Q: What surface of the target does the binder cover?

A: A largely hydrophobic patch of strands and loops on a DUF3833 domain-containing protein from Aurantimonadaceae. All structures and binding effects here are computed, not measured.

Q: Here is the target: MRRAAGAGLALLLALAGGCARPPDPSPGGFSVPAFFEGASVSKGTVKVALVSTTAFTARFEGVRKGSSLVLDERFLFEDGPRLQRWRLTEVSPGVYRGTVETQGEGERLAPPVPVEGRATRDGAVLVYDGIAPGGGGTRLGFRHVMTARPDGTVSNHVTVSKFGLPIATSAVVFAKTAAALDAAPPP

And the starting minibinder: MSKKERAEEFLKFFEYIVENPKKYGDLEELYEFFEFIRKIFEKNMPEYLPSFLELFEEFKRKYKR

Predicted complex (target, then binder):
Amino acid sequence: MRRAAGAGLALLLALAGGCARPPDPSPGGFSVPAFFEGASVSKGTVKVALVSTTAFTARFEGVRKGSSLVLDERFLFEDGPRLQRWRLTEVSPGVYRGTVETQGEGERLAPPVPVEGRATRDGAVLVYDGIAPGGGGTRLGFRHVMTARPDGTVSNHVTVSKFGLPIATSAVVFAKTAAALDAAPPP
Amino acid sequence: MSKKERAEEFLKFFEYIVENPKKYGDLEELYEFFEFIRKIFEKNMPEYLPSFLELFEEFKRKYKR
Repeated sequence: MRRAAGAGLALLLALAGGCARPPDPSPGGFSVPAFFEGASVSKGTVKVALVSTTAFTARFEGVRKGSSLVLDERFLFEDGPRLQRWRLTEVSPGVYRGTVETQGEGERLAPPVPVEGRATRDGAVLVYDGIAPGGGGTRLGFRHVMTARPDGTVSNHVTVSKFGLPIATSAVVFAKTAAALDAAPPP
Repeated sequence: MSKKERAEEFLKFFEYIVENPKKYGDLEELYEFFEFIRKIFEKNMPEYLPSFLELFEEFKRKYKR
């Protein structure tokens, strides 16, 4: 007969996803600043023109001050690292505003572009027009749909478009640790 | 969706741009978008590049780029 002193704790982490179910303007919302405060990691793929797939990972470092978050996302692509820096503020319950600065082909971050976001029942949606990490100067529309999962991880489905034409998609999992990331279900 | 179906979707979209460019943007922006998508065809769907270039040449003729 098996007794797990940590069974209750493990069950709470698996069931509640306590770190991933923050308050919002609707019941049981997700908090972007709460999830990304401190360290987190991701793995994902991008599918260009919906026919070519490449894999990538990222490491995150977030600093939260009140309703604001400064988040550095350090991608690792096959052709090297890229930085994306987010500055997000929850300006009213479940409403995010801020900027993102993205490293394109060069070493410098492109100028900041505005980001808008909204909490959803189980996650958040962020949208902006900007360049792709590692990309040229072409402005593209990005729509991130994040969903918190019961195991405390977050899926992120990204649509990249211009003039309404879908150009690429990305599917990503975020986790607070590498171990959680390795154990996570696909996005 | 197959590569063929995706390429045809891109080509059809650019036919709309050639037919009604003002709906989408100014001509310089559209020219840059044609160039951006050309690179996607070259890298990901090269067998369909000639069809895309035909549309790009039609756009250039009509709108003096």

Where do they meet?

A: Binder helices 1 and 2 and the loop between them cover target V48 to S52, T138, L140, K162, F163, L165 and I167. Every change is to the binder, and each round is compared with the working design, the best so far.

Q: Rate F13M, Y24R and F36Y together as positive, negative or null for affinity.

A: Strongly negative, by prediction, with no reliable pose. F13 and Y24 originally touch target F163, and F36 covers target T138, L140 and I167. Losing rings and adding charge may disrupt this greasy contact.

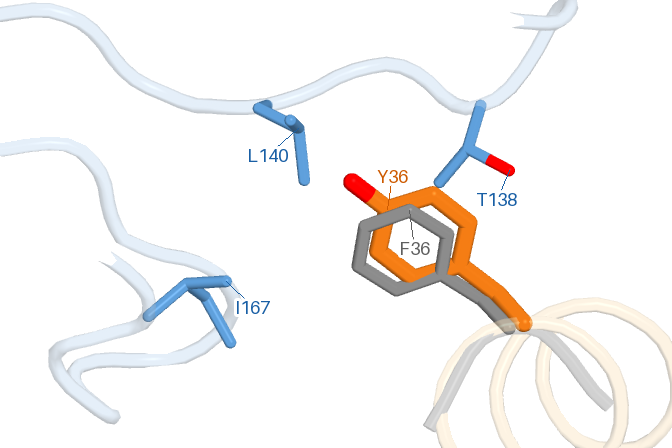
F36Y on the earlier pose near target T138, L140 and I167, with the old side chain gray, the new orange and target residues blue. These views use one predicted model apiece and draw its polar contacts as dashes; the discussion ignores those that don't recur across predictions.

Q: What do R6Y, F14V and E29D do to affinity?

A: They reduce it sharply in the model. Y6 in helix 1 bonds to the backbone of target P166 but leaves V51. The shorter D29 loses the salt bridge to target K162, and V14 no longer grazes L165.

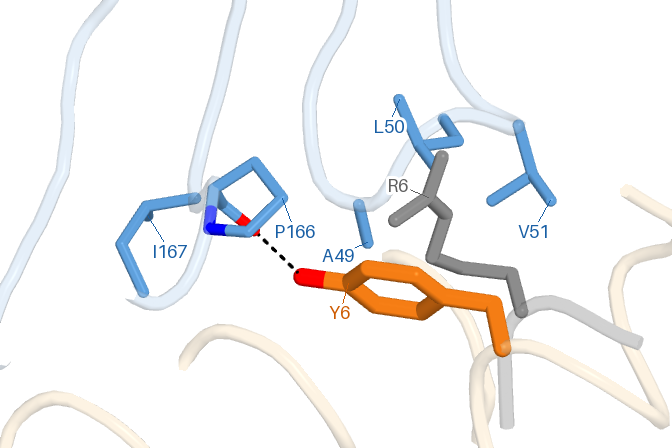
R6Y beside target A49, L50, V51 and P166.

Q: Would the binder bind better or worse after F13L and F36Y?

A: Neither; predicted binding is similar, so the working design stays. L13 retains target F163 and L165, suggesting that leucine can replace that ring. Y36 keeps target T138 and L140 but loses I167, which binder F10 picks up.

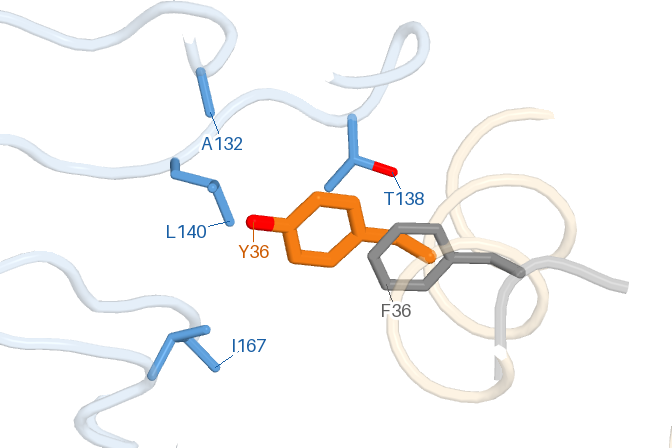
F36Y beside target T138, L140 and I167.

Q: Explain what R6F and M45W do to binding.

A: They badly impair predicted binding, leaving no dependable pose. R6 lies along target A49 to V51, which loop residue M45 only brushes. Bulky rings may crowd that edge.

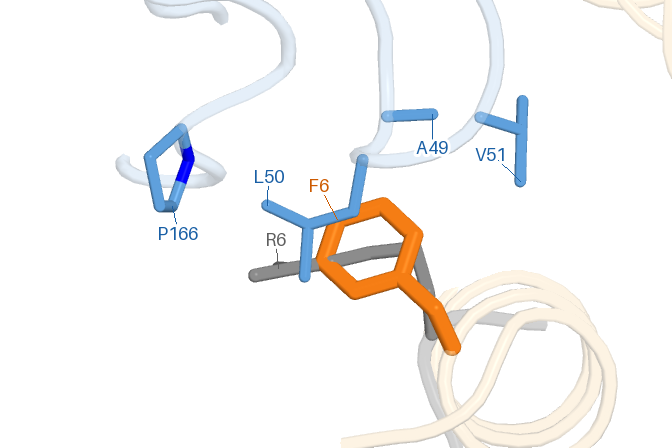
R6F beside target A49, L50, V51 and P166.

Q: Is binding stronger or weaker with I17L, Y24F and N44Y?

A: Stronger, as modelled, and this becomes the working design. Y44 in helix 2 gives up a hydrogen bond to target S52 but spreads over V48, V51 and S52, plausibly burying more hydrophobic surface. F24 keeps target F163, and L17 makes no steady contact. Their contributions cannot be separated.

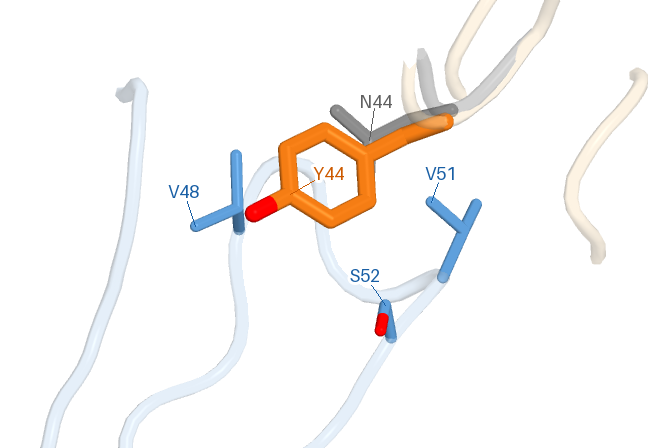
N44Y beside target V48, V51 and S52.

Q: Are L30R, F36W and I37V bad news for binding?

A: Yes, predicted binding suffers greatly. L30 in helix 2 rests against target F163, and the charged arginine loses that contact. W36 keeps the same partners, while V37 drops a faint touch on target L165 and I167.

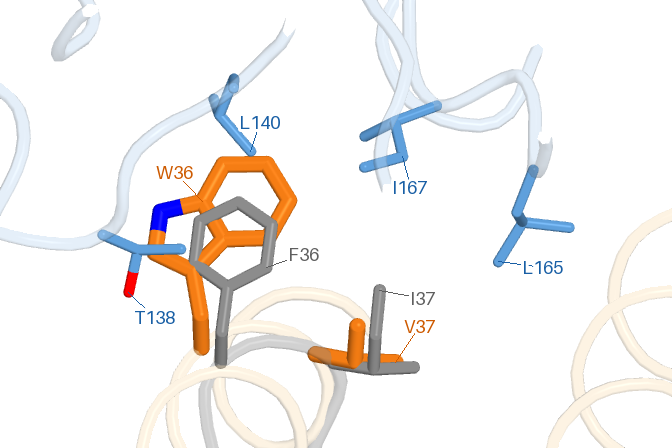
F36W and I37V near target T138, L140, L165 and I167.

Q: How would you rate R6D, F33Q and F36Y for affinity?

A: Very negative, most likely; the model finds no trustworthy pose. Polar glutamine replaces the ring against target K162 and F163, and short, charged aspartate probably covers target A49 and L50 poorly.

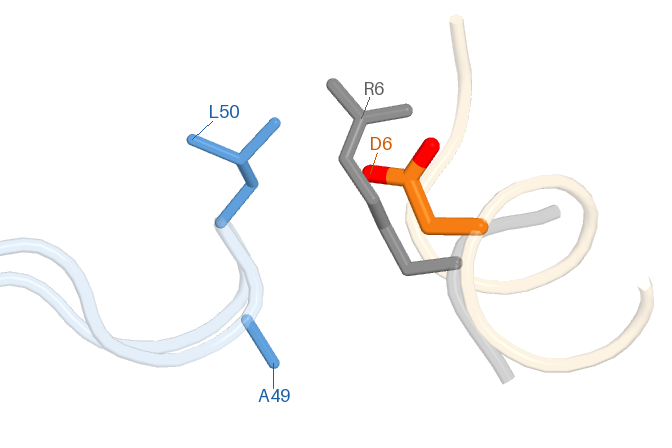
R6D on the earlier pose near target A49 and L50.

Q: What happens to affinity with F13Y and I37Y?

A: It is predicted to plunge, and the pose becomes uncertain. F13 meets target F163 and L165, while I37 skims L165 and I167. Hydroxyls may be hard to bury there, or Y37 may be too large.

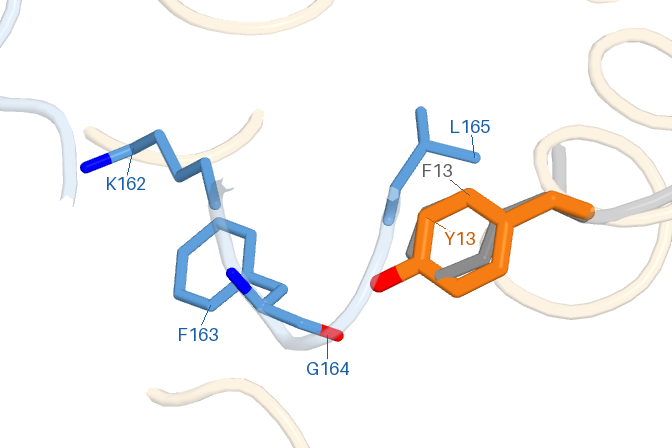
F13Y on the earlier pose near target K162, F163 and L165.

Q: Better or worse binding after F10Y and Y63H?

A: Better, by prediction, and both are kept. Y10 in helix 1 retains target A49 and L165, and adds a hydrogen bond to the backbone of P166. Position 63 makes no steady contact either way, so that bond is the likelier explanation.

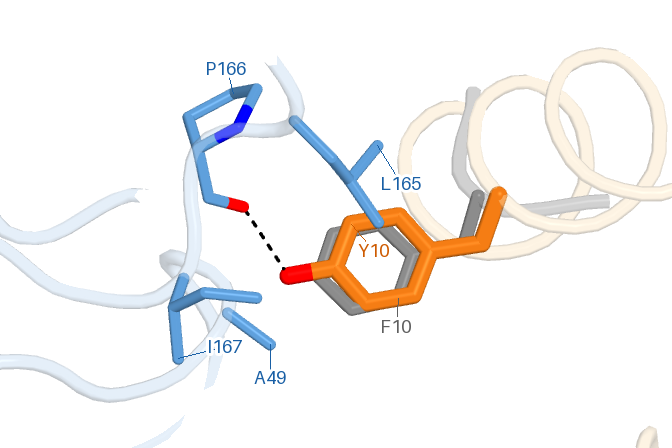
F10Y beside target A49, L165 and P166.

Q: Explain the effect of E32V and F36L.

A: They impair modelled binding. V32 settles against target T138, but L36 reaches only that threonine, abandoning L140 and I167. Leucine seems too small to span this patch.

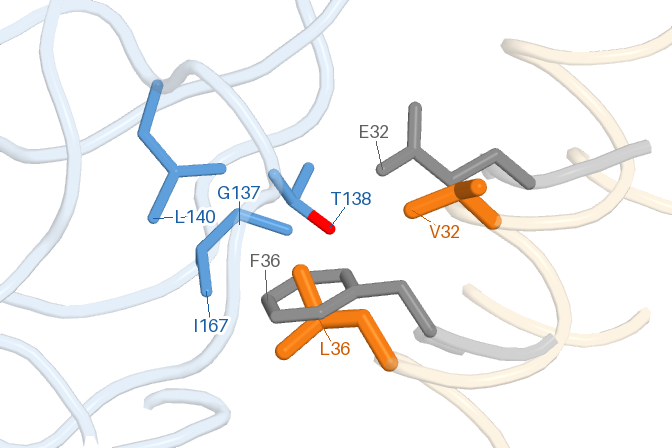
F36L and E32V near target T138, L140 and I167.

Q: Stronger or weaker with R6V, E9M and E32D?

A: Stronger in the prediction, so these carry forward. V6 trades arginine's backbone bond to target A49 and its L50 contact for nonpolar contact with A49 and V51. M9 reaches target P166, which glutamate did not, and D32 turns a glancing touch on target T138 into a hydrogen bond. Any of these could contribute.

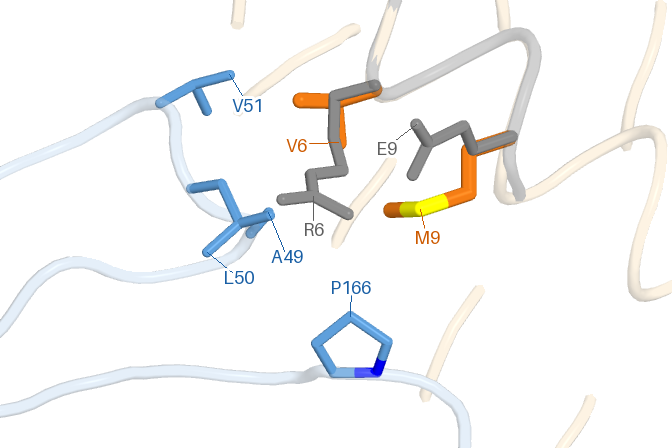
R6V and E9M near target A49, V51 and P166.

Q: Do M9F and G25I spell trouble for binding?

A: Yes, predicted binding falls steeply. F9 adds target L165 to P166, and I25 presses on F163, so the contacts don't explain it. Replacing glycine may strain the binder's loop.

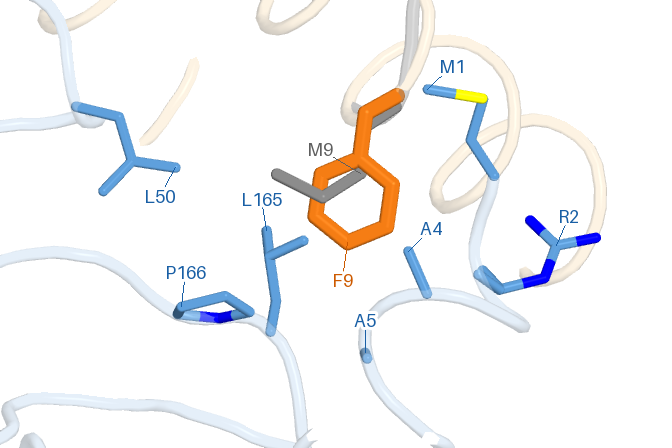
M9F beside target L165 and P166.

Q: Positive, negative or null for V6A, D32V and F33Y?

A: Heavily negative, as computed. The small A6 hardly reaches target A49 and V51, and V32 cannot hydrogen-bond to T138. Y33 gains a bond to the backbone of target K162, apparently without compensating.

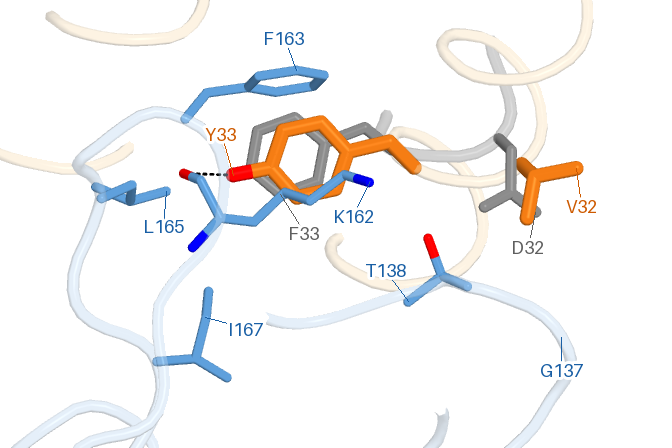
F33Y and D32V near target T138, K162 and F163.

Q: What do S2T, S51E and L55I do to affinity?

A: They should leave it about the same, and none is kept. Binder position 2 near the chain's start and positions 51 and 55 in helix 3 have no steady target contact before or after.

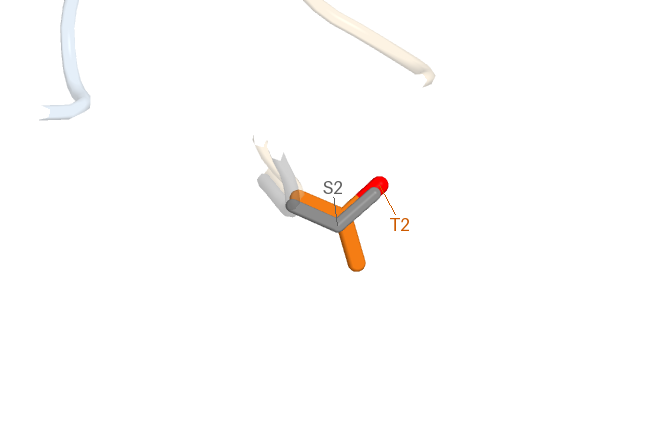
S2T, with no target residue close enough to draw.

Q: Would it bind better or worse with V6R, Y10F and R38K?

A: Worse, the model suggests. F10 lacks the hydroxyl that bonds to target P166, supporting that bond's value, though R6 also exchanges target A49 for L50. Position 38 stays clear of the target.

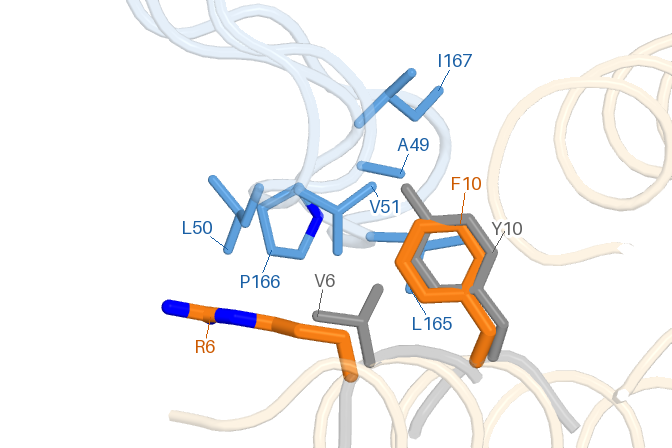
Y10F and V6R near target A49, L50, V51 and P166.

Q: Explain how M1K, K3H and I37W affect binding.

A: They weaken it in the prediction. W37 reaches target A49, L165 and I167, but binder M9 loses P166, perhaps because the large ring shifts the fit. H3 retains target V51, while K1 loses a light touch on L50.

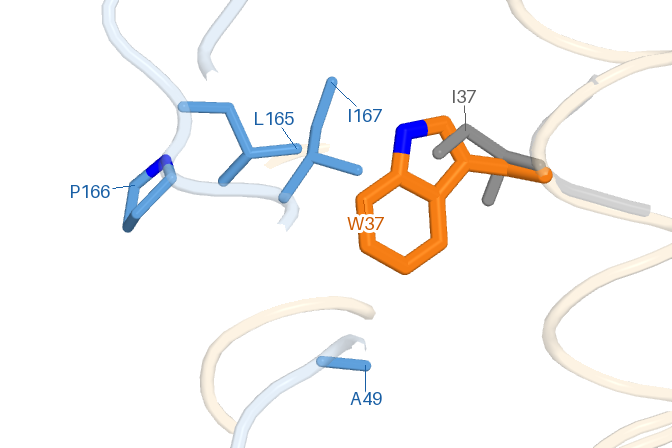
I37W beside target A49, L165, P166 and I167.

Q: Which word fits Y10V with F36Y, stronger or weaker?

A: Much weaker, as modelled. V10 keeps target L165 but loses A49 and the P166 bond. The pose shifts, pulling binder V6 off target V51 and M9 off P166. Y36 keeps its partners and was tolerated alongside F13L, so V10 is the likelier cause.

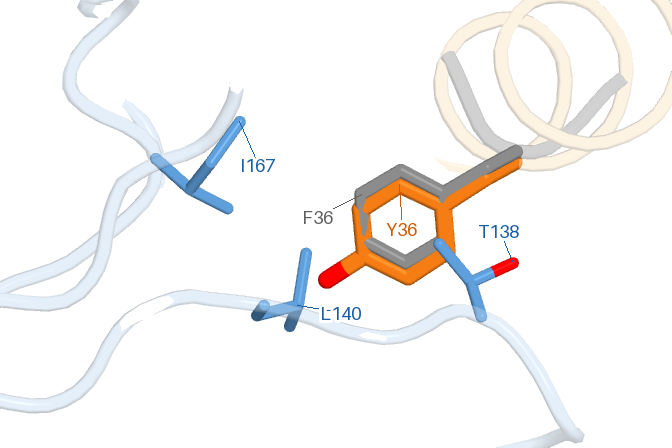
F36Y beside target T138, L140 and I167.

Q: Are F24Y, F36N and I37M bad news?

A: Yes, expected binding drops a long way. N36 hydrogen-bonds to target T138 but leaves L140 and I167, probably a poor exchange. Y24 still meets target F163, and M37 touches I167.

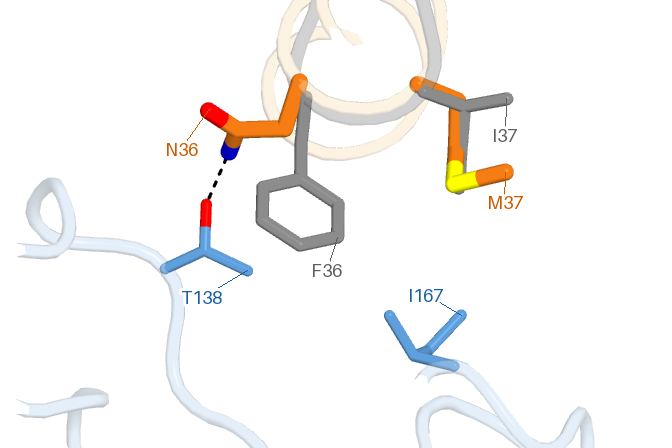
F36N and I37M near target T138 and I167, with the old binder laid onto the new pose.

Q: Which design comes out best?

A: The one from round 11, carrying R6V, E9M, F10Y, I17L, Y24F, E32D, N44Y and Y63H. It is predicted to bind far better than the start, with a confidently modelled interface.

Its sequence: MSKKEVAEMYLKFFEYLVENPKKFGDLEELYDFFEFIRKIFEKYMPEYLPSFLELFEEFKRKHKR

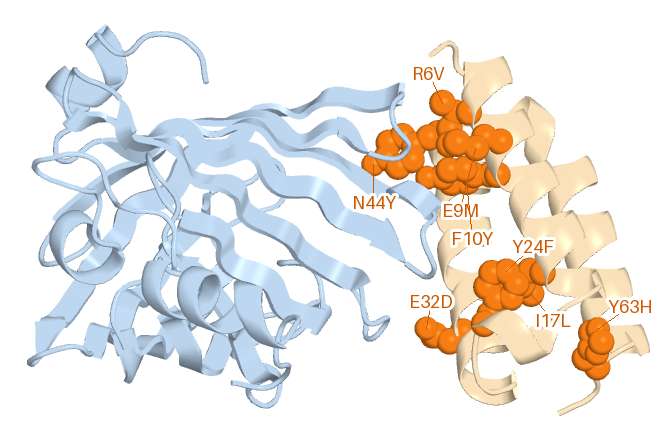
The final complex, with the target pale blue, the binder pale orange and side chains that differ from the start as orange spheres.

Q: What does this target want from a binder?

A: The predictions favor hydrophobic cover with a few well-placed polar groups. Binder F13, F24, L30 and F33 surround target F163, with leucine apparently acceptable at 13. Position 36 suits an aromatic ring spanning target T138, L140 and I167. V6 and Y44 cover the stretch around target V51, and M9 meets P166. The favored polar links are binder Y10 to the target's P166 backbone, D32 to T138, and E29 to K162.

They disfavor variants with smaller side chains at 10, 29 or 36, polar replacements at 30 or 33, and rings at 6 or 37. These changes all came in combinations, so individual blame is inferred, and extra contacts alone do not ensure better predicted binding.